The target is an Hfq-related domain-containing protein from Gloeobacterales.

Target sequence: MSPLDLSLPSTRYLQTLIRDQVPVQLTTLTGENLNGRLRWQDGECLCLACGDGEILLWRSAVATVRPRIA

Starting nanobody, numbered sequentially along the chain: QVQLVETGGGLVQAGGSLRLSCAASGRGVSTFPLAWFRQAPGTEREFVALIMSNGRANYADSVKGRFVISRDNDKNMAYLQMNSLKSEDTAIYYCGAFDRGTGIVRIRRDGVDYWGQGTQVTVSS

This is the structural model for those sequences.
């Protein structure tokens, strides 16, 4: 398992979104918008719970992750 | 180009255990997430467990704490250890692989790129 680099501010920020189960909008590099909650992350991937399923996203495929305010 | 073969199915008493194996072959398959799905009569094929090439696992809520997925990348094998089996676990279990080429994998039956033939698991009460 690739280690999660907690020295990175971006990694720590994503951990707060996971911990607090913050609704997010994730945009892929192809421009797709995905709405959900981050379930977990590791050194390679994010897991987004959206709709009735989960999506695995390699970090290299993610353009943005931003909180959504209801 | 990717082939998956399940083994290890059979008849088992409720409360018992069973270990399924999935032999994967094909170019790049060692980097693909591998998963188990199952289908009971009259139902749609449903997600059970997934294992990333780096060893991270995801589970459906219905099996958490009872099933353990693992993989051996050197042998291109995935395993599903099923413990505390219940009659509701009776199904055909399918191994699936997700081609990670886009870097986006949808963990549901229509996101699976390659399927095995399935192996029957029957849990008697």
């Amino acid at each position: 398992m690739s280690p999660l680099d907690l020295s990175l501010p971006s990694t720590r920020y994503l951990q707060t979104l996971i911990r607090d189960q913050v609704p997010v909008q994730l945009t892929t590099l192809t421009g797709e918008n995905l709405n959900g909650r981050l379930r977990w992350q590791d050194g390679e991937c994010l897991c987004l719970a959206c709709g009735d399923g989960e999506i695995l996203l390699w970090r290299s495929a993610v353009a943005t992750v931003r909180p959504r305010i209801a | 180009q990717v082939q998956l073969v399940e083994t290890g199915g059979g008849l088992v008493q409720a409360g018992g255990s069973l270990r399924l194996s999935c032999a994967a072959s094909g170019r790049g398959v060692s980097t693909f997430p591998l998963a188990w799905f199952r289908q009971a009569p009259g139902t749609e094929r449903e997600f059970v467990a997934l294992i990333m090439s780096n060893g991270r696992a995801n589970y459906a809520d219905s099996v958490k704490g009872r099933f353990v997925i693992s993989r051996d990348n050197d042998k291109n094998m995935a395993y599903l250890q099923m413990n505390s089996l219940k009659s509701e676990d009776t199904a055909i279990y399918y191994c699936g692989a997700f081609d990670r080429g886009t870097g986006i994998v949808r963990i549901r039956r229509d996101g699976v790129d390659y399927w095995g033939q399935g192996t029957q698991v029957t849990v008697s009460s």

All structures and binding outcomes here are computed predictions, not measurements.

## Round 1: Arg56Gln

In the binder's CDR2, Arg56 rests against target Trp40. Once Arg56Gln is made, the binder is predicted to grip the target more loosely than the starting design, which remains the baseline.

Gln56 only grazes target Asp42. Binder Leu50 and Val105 also lose their packing on target Leu56, and binder Met52 leaves target Cys45. The long arginine side chain may help seat the surrounding surface.

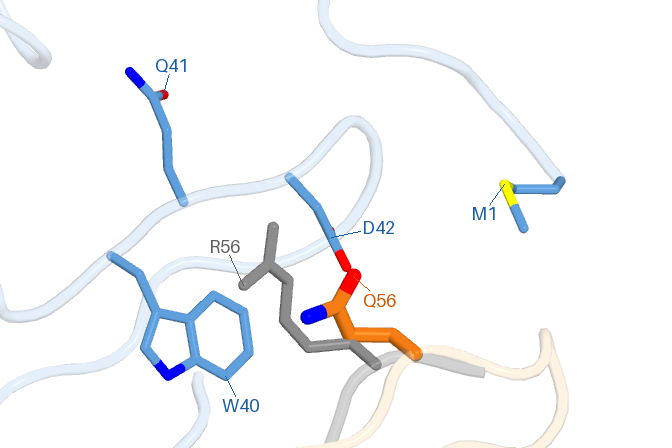
Arg56Gln near target Trp40 and Asp42, with the old side chain gray, the new one orange and target residues blue. Here and below, any dashes link polar atoms that lie close in one sampled model; the description keeps to bonds found in a majority of the models.

## Round 2: Asn58Ser/Ile107Val

Binder Asn58, in CDR2, hydrogen bonds to target Trp40 and Glu54. Ile107, in CDR3, pairs its backbone with target Glu54 and lies against Glu54 and Leu56. Under Asn58Ser/Ile107Val, predicted binding is better, and this becomes the baseline.

Val107 keeps the isoleucine's contacts, while Ser58 merely brushes target Glu54. The asparagine's hydrogen bonds appear dispensable, but the contacts do not explain the gain, and neither mutation can take sole credit.

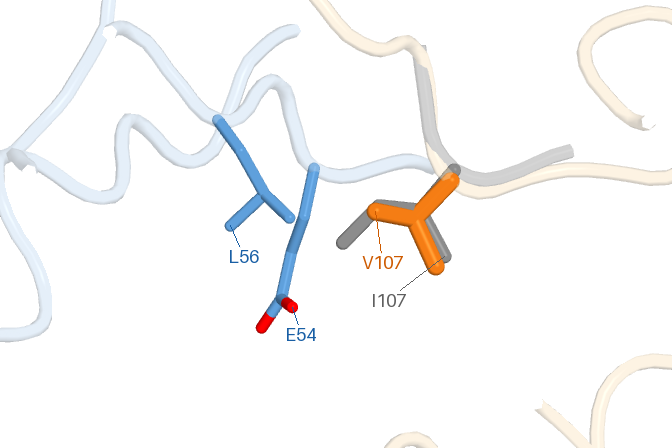
Ile107Val beside target Glu54 and Leu56.

## Round 3: Ser53Ile

Binder Ser53, in CDR2, has no steady contact with the target. With Ser53Ile, binding drops sharply, per the model, and the baseline stays.

Ile53 makes no steady contact either, so the interface offers no direct explanation. A bulky, branched side chain may disturb the shape of the loop.

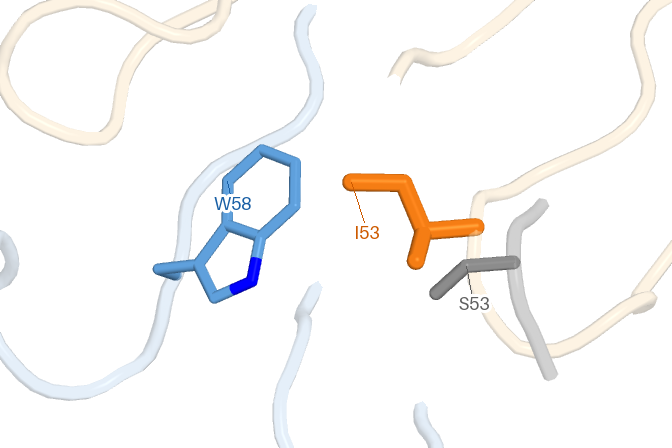
Ser53Ile, shown with target Trp58.

## Round 4: Gly103Arg

Binder Gly103, in CDR3, forms a backbone hydrogen bond with target Trp58. Once Gly103Arg is made, the binder is expected to hold the target less tightly than the baseline does, so the mutation is dropped.

Arg103 retains that bond, leans on target Trp58 and Ser60, and hydrogen bonds to Ser60. The added contacts bring no benefit, perhaps because this position favors a backbone shape that glycine adopts most easily.

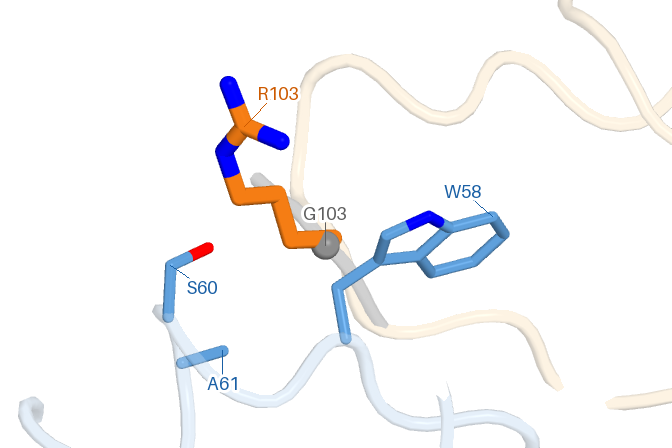
Gly103Arg with target Trp58, Ser60 and Ala61.

## Round 5: Arg106Tyr/Val107Asn

In CDR3, binder Arg106 forms a salt bridge with target Glu32 and lies against Ile55. Binder Val107 pairs its backbone with target Glu54 and touches Glu54 and Leu56. Under Arg106Tyr/Val107Asn, predicted binding is far worse, and the baseline stands.

The model cannot place this variant with confidence. Tyrosine cannot supply the charge that matches target Glu32, and asparagine is a polar partner for target Leu56. Either could contribute.

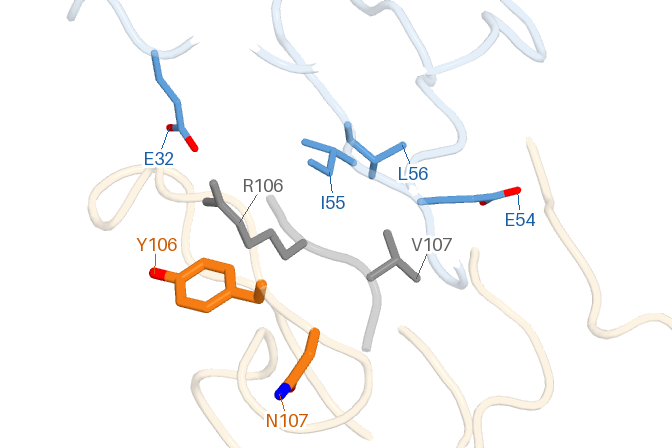
Arg106Tyr/Val107Asn overlaid on the baseline's pose, with target Glu32, Glu54, Ile55 and Leu56.

## Round 6: Leu50Trp/Arg100Phe

Binder Leu50, in CDR2, contacts target Leu56, and binder Arg100, in CDR3, rests on target Trp58. With Leu50Trp/Arg100Phe, modelled binding falls steeply, and neither mutation is kept.

No reliable pose emerges. Tryptophan may be too large for the space beside target Leu56, though its effect cannot be separated from that of the phenylalanine.

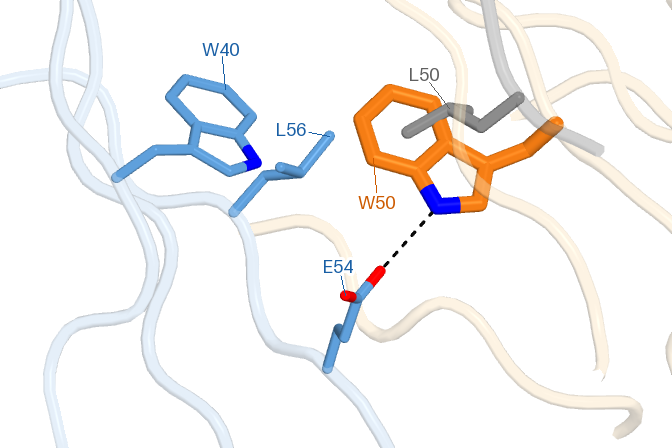
Leu50Trp with target Trp40, Glu54 and Leu56.

## Round 7: Pro33Val

Binder Pro33, in CDR1, sits against target Leu56 and Trp58. Once Pro33Val is made, the binder is predicted to grip more tightly, making this the new baseline.

Val33 itself only skims target Trp58. In CDR2, however, binder Asn54 gains a hydrogen bond to target Glu44, and binder Arg56 settles against target Asp42. The benefit may be indirect, with the loss of the rigid proline letting CDR2 fit this acidic patch better.

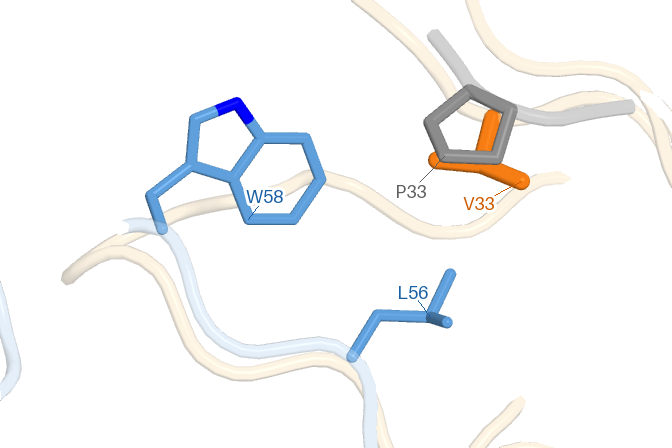
Pro33Val beside target Leu56 and Trp58.

## Round 8: Leu50Ile/Gly55Ser

In CDR2, binder Leu50 packs against target Leu56, while binder Gly55 is just within reach of target Met1. Under Leu50Ile/Gly55Ser, computed binding is much worse, and the baseline is unchanged.

Ile50 hardly reaches target Leu56 and Ser55 has no steady contact, although binder Val33 moves onto target Trp58. Isoleucine branches closer to the backbone than leucine and may fill this space poorly, but the serine could also matter.

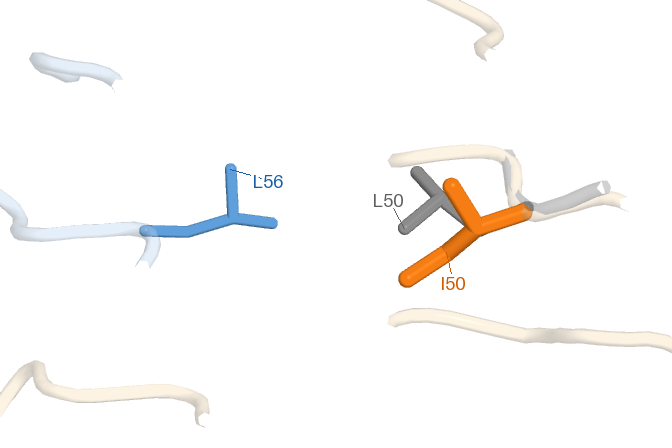
Leu50Ile next to target Leu56.

## Round 9: Thr102Ile/Val105Asp

In CDR3, binder Thr102 grazes target Ala61. Binder Val105 pairs its backbone with target Leu56 and nestles against Leu56 and Trp58. With Thr102Ile/Val105Asp, binding drops heavily, per the model, and the pair is discarded.

The variant has no dependable pose. Aspartate is the likelier cause, since it would put a charge against a hydrophobic surface, but it is not tested alone.

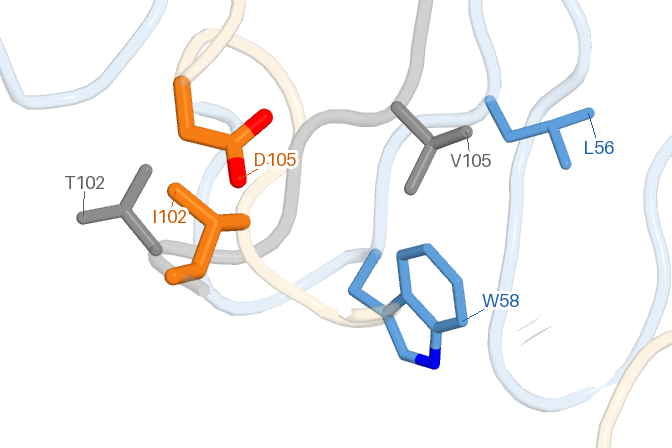
Thr102Ile/Val105Asp overlaid on the baseline's pose, with target Leu56 and Trp58.

## Round 10: Asn54Thr

Binder Asn54, in CDR2, touches target Met1 and hydrogen bonds to Asp42 and Glu44. Once Asn54Thr is made, the predicted grip is looser than the baseline's, so asparagine stays.

Thr54 keeps the contact with target Met1 but loses the hydrogen bonds. Its hydroxyl sits closer to the backbone than the asparagine amide does and probably cannot reach the acidic side chains.

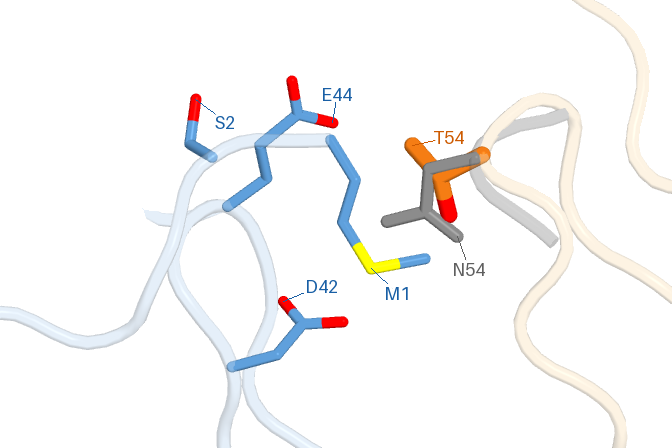
Asn54Thr with target Met1, Asp42 and Glu44.

## Round 11: Ile104Thr/Arg106Tyr

In CDR3, binder Ile104 lies against target Thr28 and Leu57, and binder Arg106 pairs with the charge of target Glu32. Under Ile104Thr/Arg106Tyr, predicted binding is far worse, and the baseline holds.

The model finds no convincing placement. Threonine offers less hydrophobic surface, and tyrosine forfeits the salt bridge. Sharing Arg106Tyr with round 5 casts suspicion on that mutation without isolating it.

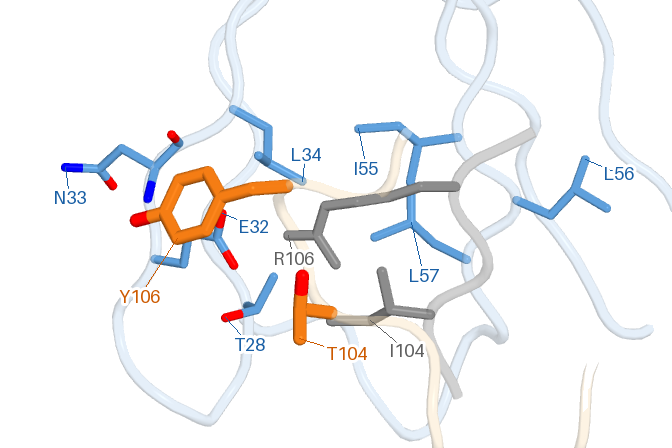
Ile104Thr/Arg106Tyr overlaid on the baseline's pose, with target Thr28, Glu32 and Leu57.

## Round 12: Asn54Leu/Gly103Ala

Binder Asn54 contacts target Met1 and hydrogen bonds to Asp42 and Glu44, while binder Gly103 bonds to the backbone of target Trp58. With Asn54Leu/Gly103Ala, modelled binding falls a long way, and both mutations are set aside.

Leu54 makes a backbone hydrogen bond with target Met1 and presses on Glu44. Ala103 keeps its backbone bond and adds packing on target Trp58, and binder Ile104 reaches target Ala61. Binder Arg56, however, loses its packing and salt bridge with target Asp42. Lost polar pairing at the acidic patch is a plausible cause, as is the loss of glycine's flexibility.

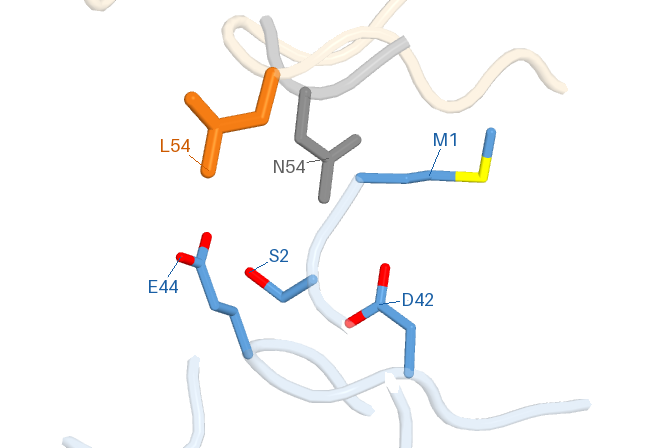
Asn54Leu with target Met1, Asp42 and Glu44.

## Round 13: Asn54His/Arg100Phe

Binder Asn54 again starts out against target Met1, Asp42 and Glu44, and binder Arg100 lies on target Trp58. Once Asn54His/Arg100Phe is made, the binder is expected to grip more loosely, leaving the baseline in place.

His54 preserves the hydrogen bonds to target Asp42 and Glu44, and shifts its packing from Met1 to Glu44. Phe100 still rests on target Trp58. With so much retained, the contacts do not account for the decline.

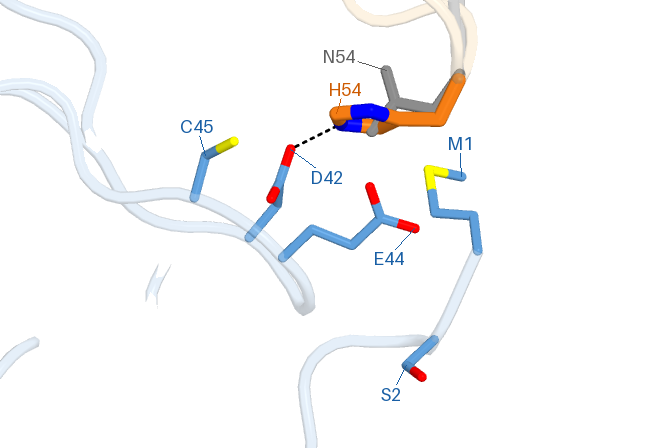
Asn54His with target Met1, Asp42 and Glu44.

## Round 14: Met52Arg/Arg100Pro

Binder Met52, in CDR2, touches target Cys45, Leu56 and Trp58, and binder Arg100 also contacts Trp58. Under Met52Arg/Arg100Pro, predicted binding is better, and the pair enters the baseline.

Arg52 forms salt bridges with target Asp42 and Glu44 while still lying against Cys45 and Trp58. Pro100 stays on target Trp58, joined by binder Val33. Binder Arg56 gives up target Trp40, and binder Val105 loses its packing on target Leu56. Arginine seems well suited to this boundary, with a hydrocarbon stem for the nonpolar residues and a charged tip for the acids. Proline may also help by stiffening CDR3.

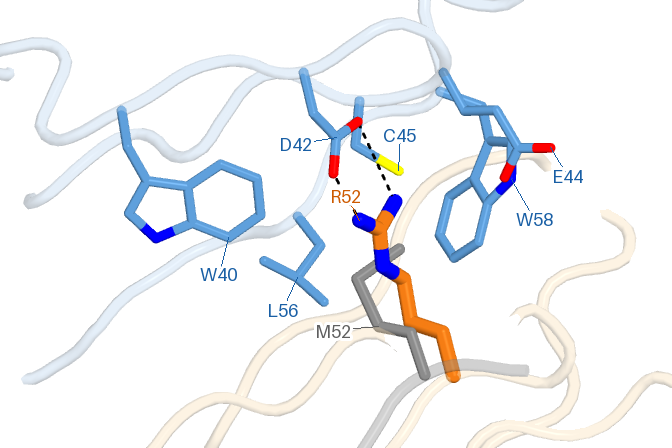
Met52Arg with target Asp42, Glu44, Cys45 and Trp58.

## Round 15: Asn54Tyr/Arg108Leu

Binder Asn54 now hydrogen bonds to target Glu44, and binder Arg108, in CDR3, lightly touches target Asp52. With Asn54Tyr/Arg108Leu, binding drops sharply, per the model, and neither mutation is carried forward.

Tyr54 loses the hydrogen bond and only brushes target Met1, while Leu108 rests on target Gly53. Both mutations remove a polar partner from near a target acid, which may explain the loss.

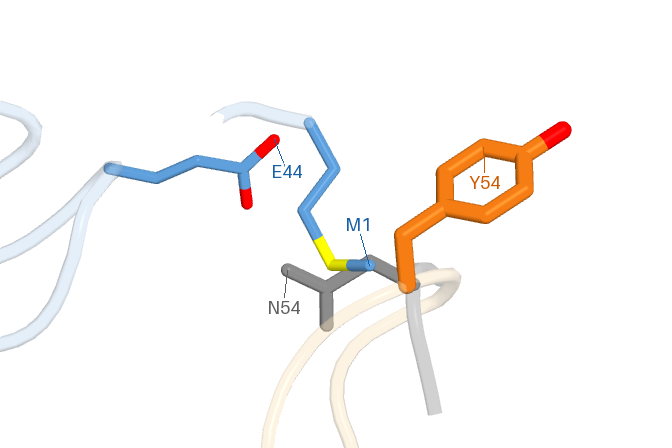
Asn54Tyr with target Met1 and Glu44.

## Round 16: Arg52Met/Arg106Lys

Binder Arg52 bridges to target Asp42 and Glu44 and contacts Cys45 and Trp58. Binder Arg106 pairs with target Glu32 and lies against Ile55. Once Arg52Met/Arg106Lys is made, the predicted hold on the target is looser, so both arginines stay.

Met52 packs against target Trp40, Cys45, Leu56 and Trp58 but cannot form salt bridges. Binder Arg56 and Val105 regain the packing lost in round 14, and binder Val33 loses its packing on target Trp58. Because Lys106 reproduces the arginine's contacts, the missing charge at position 52 is the likelier cause.

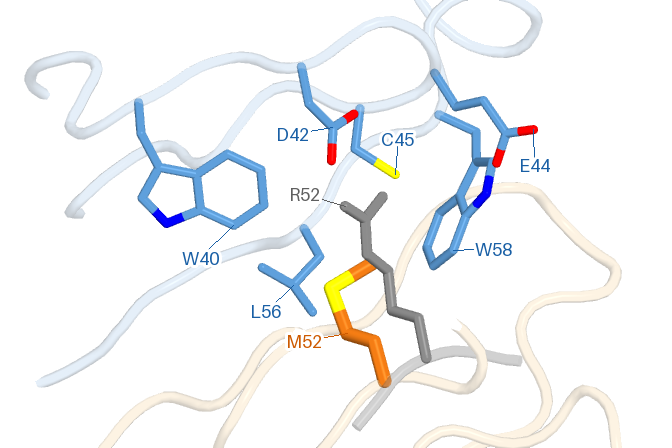
Arg52Met with target Trp40, Asp42, Glu44, Cys45, Leu56 and Trp58.

## Round 17: Gly55Leu

Binder Gly55, in CDR2, has no lasting target contact in the current baseline. Under Gly55Leu, predicted binding is essentially unaffected, and the baseline keeps its glycine.

Leu55 finds no partner either. This tolerance suggests that Leu50Ile drove the loss in round 8, although serine need not behave like leucine.

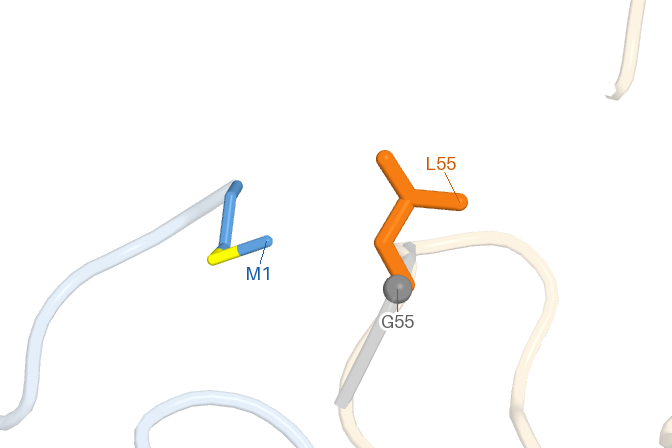
Gly55Leu, shown with target Met1.

## Round 18: Leu50Met/Asn54Gln

Binder Leu50 sits against target Leu56, and binder Asn54 hydrogen bonds to target Glu44. With Leu50Met/Asn54Gln, modelled binding drops, and the baseline is retained.

Met50 still contacts target Leu56, which binder Arg52 now reaches too. Gln54 rests on target Met1 and no longer bonds to Glu44. The longer side chain may misplace the amide, though the more flexible methionine could share responsibility.

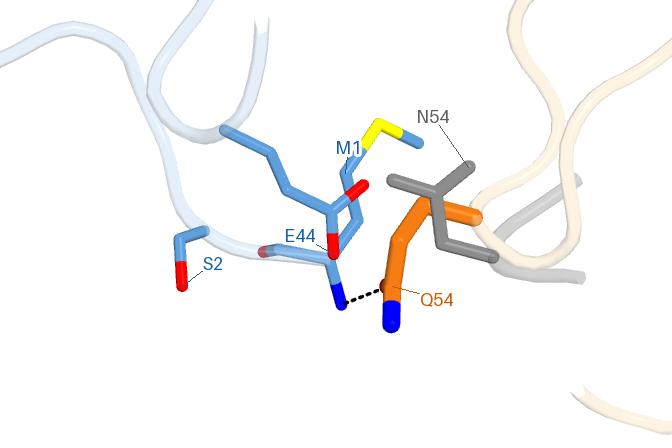
Asn54Gln with target Met1 and Glu44.

## The final design

The best design is the baseline from round 14, carrying Pro33Val/Met52Arg/Asn58Ser/Arg100Pro/Ile107Val. It is predicted to bind far better than the starting nanobody, with a confidently modelled interface.

Final sequence: QVQLVETGGGLVQAGGSLRLSCAASGRGVSTFVLAWFRQAPGTEREFVALIRSNGRASYADSVKGRFVISRDNDKNMAYLQMNSLKSEDTAIYYCGAFDPGTGIVRVRRDGVDYWGQGTQVTVSS

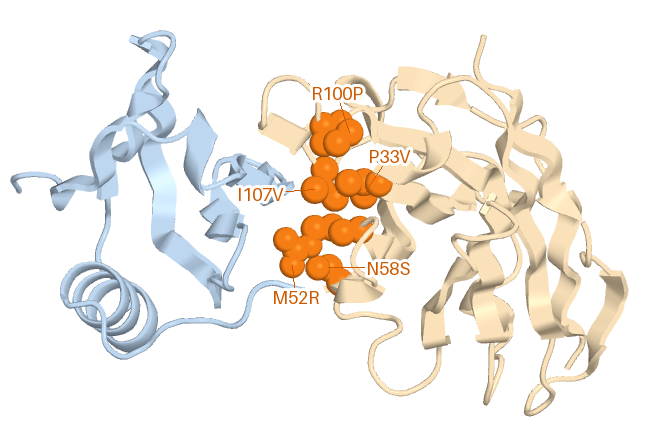
The final complex, with the target pale blue, the binder pale orange and side chains that differ from the start as orange spheres.

## What this target wants

The predictions favor a CDR3 that runs along the target's strand, with binder Gly103, Val105 and Val107 bonding to the backbone of target Trp58, Leu56 and Glu54. Glycine is preferred at 103, and hydrophobic side chains at 104, 105 and 107. A positive charge at 106, best supplied by arginine among the variants tried, meets target Glu32. Binder Val33 and Pro100 cover target Trp58.

In CDR2, the predictions favor leucine at 50 against target Leu56, and Arg52, Asn54 and Arg56 facing the acidic patch of target Asp42 and Glu44. Every variant that replaces Asn54 fares worse, even one that keeps its hydrogen bonds. Serine suffices at 58, and position 55 tolerates leucine. In the final model, framework Asp61 also forms a salt bridge with target Arg39, with the like charge of binder Lys64 nearby; neither position is tested.

The predictions argue against isoleucine at 53, arginine at 103 and glutamine at 56. Paired mutations also warn, less conclusively, against tryptophan or isoleucine at 50, aromatic residues at 100 or 106, and polar or charged replacements for the hydrophobic residues of CDR3. Extra contacts alone do not ensure better predicted binding.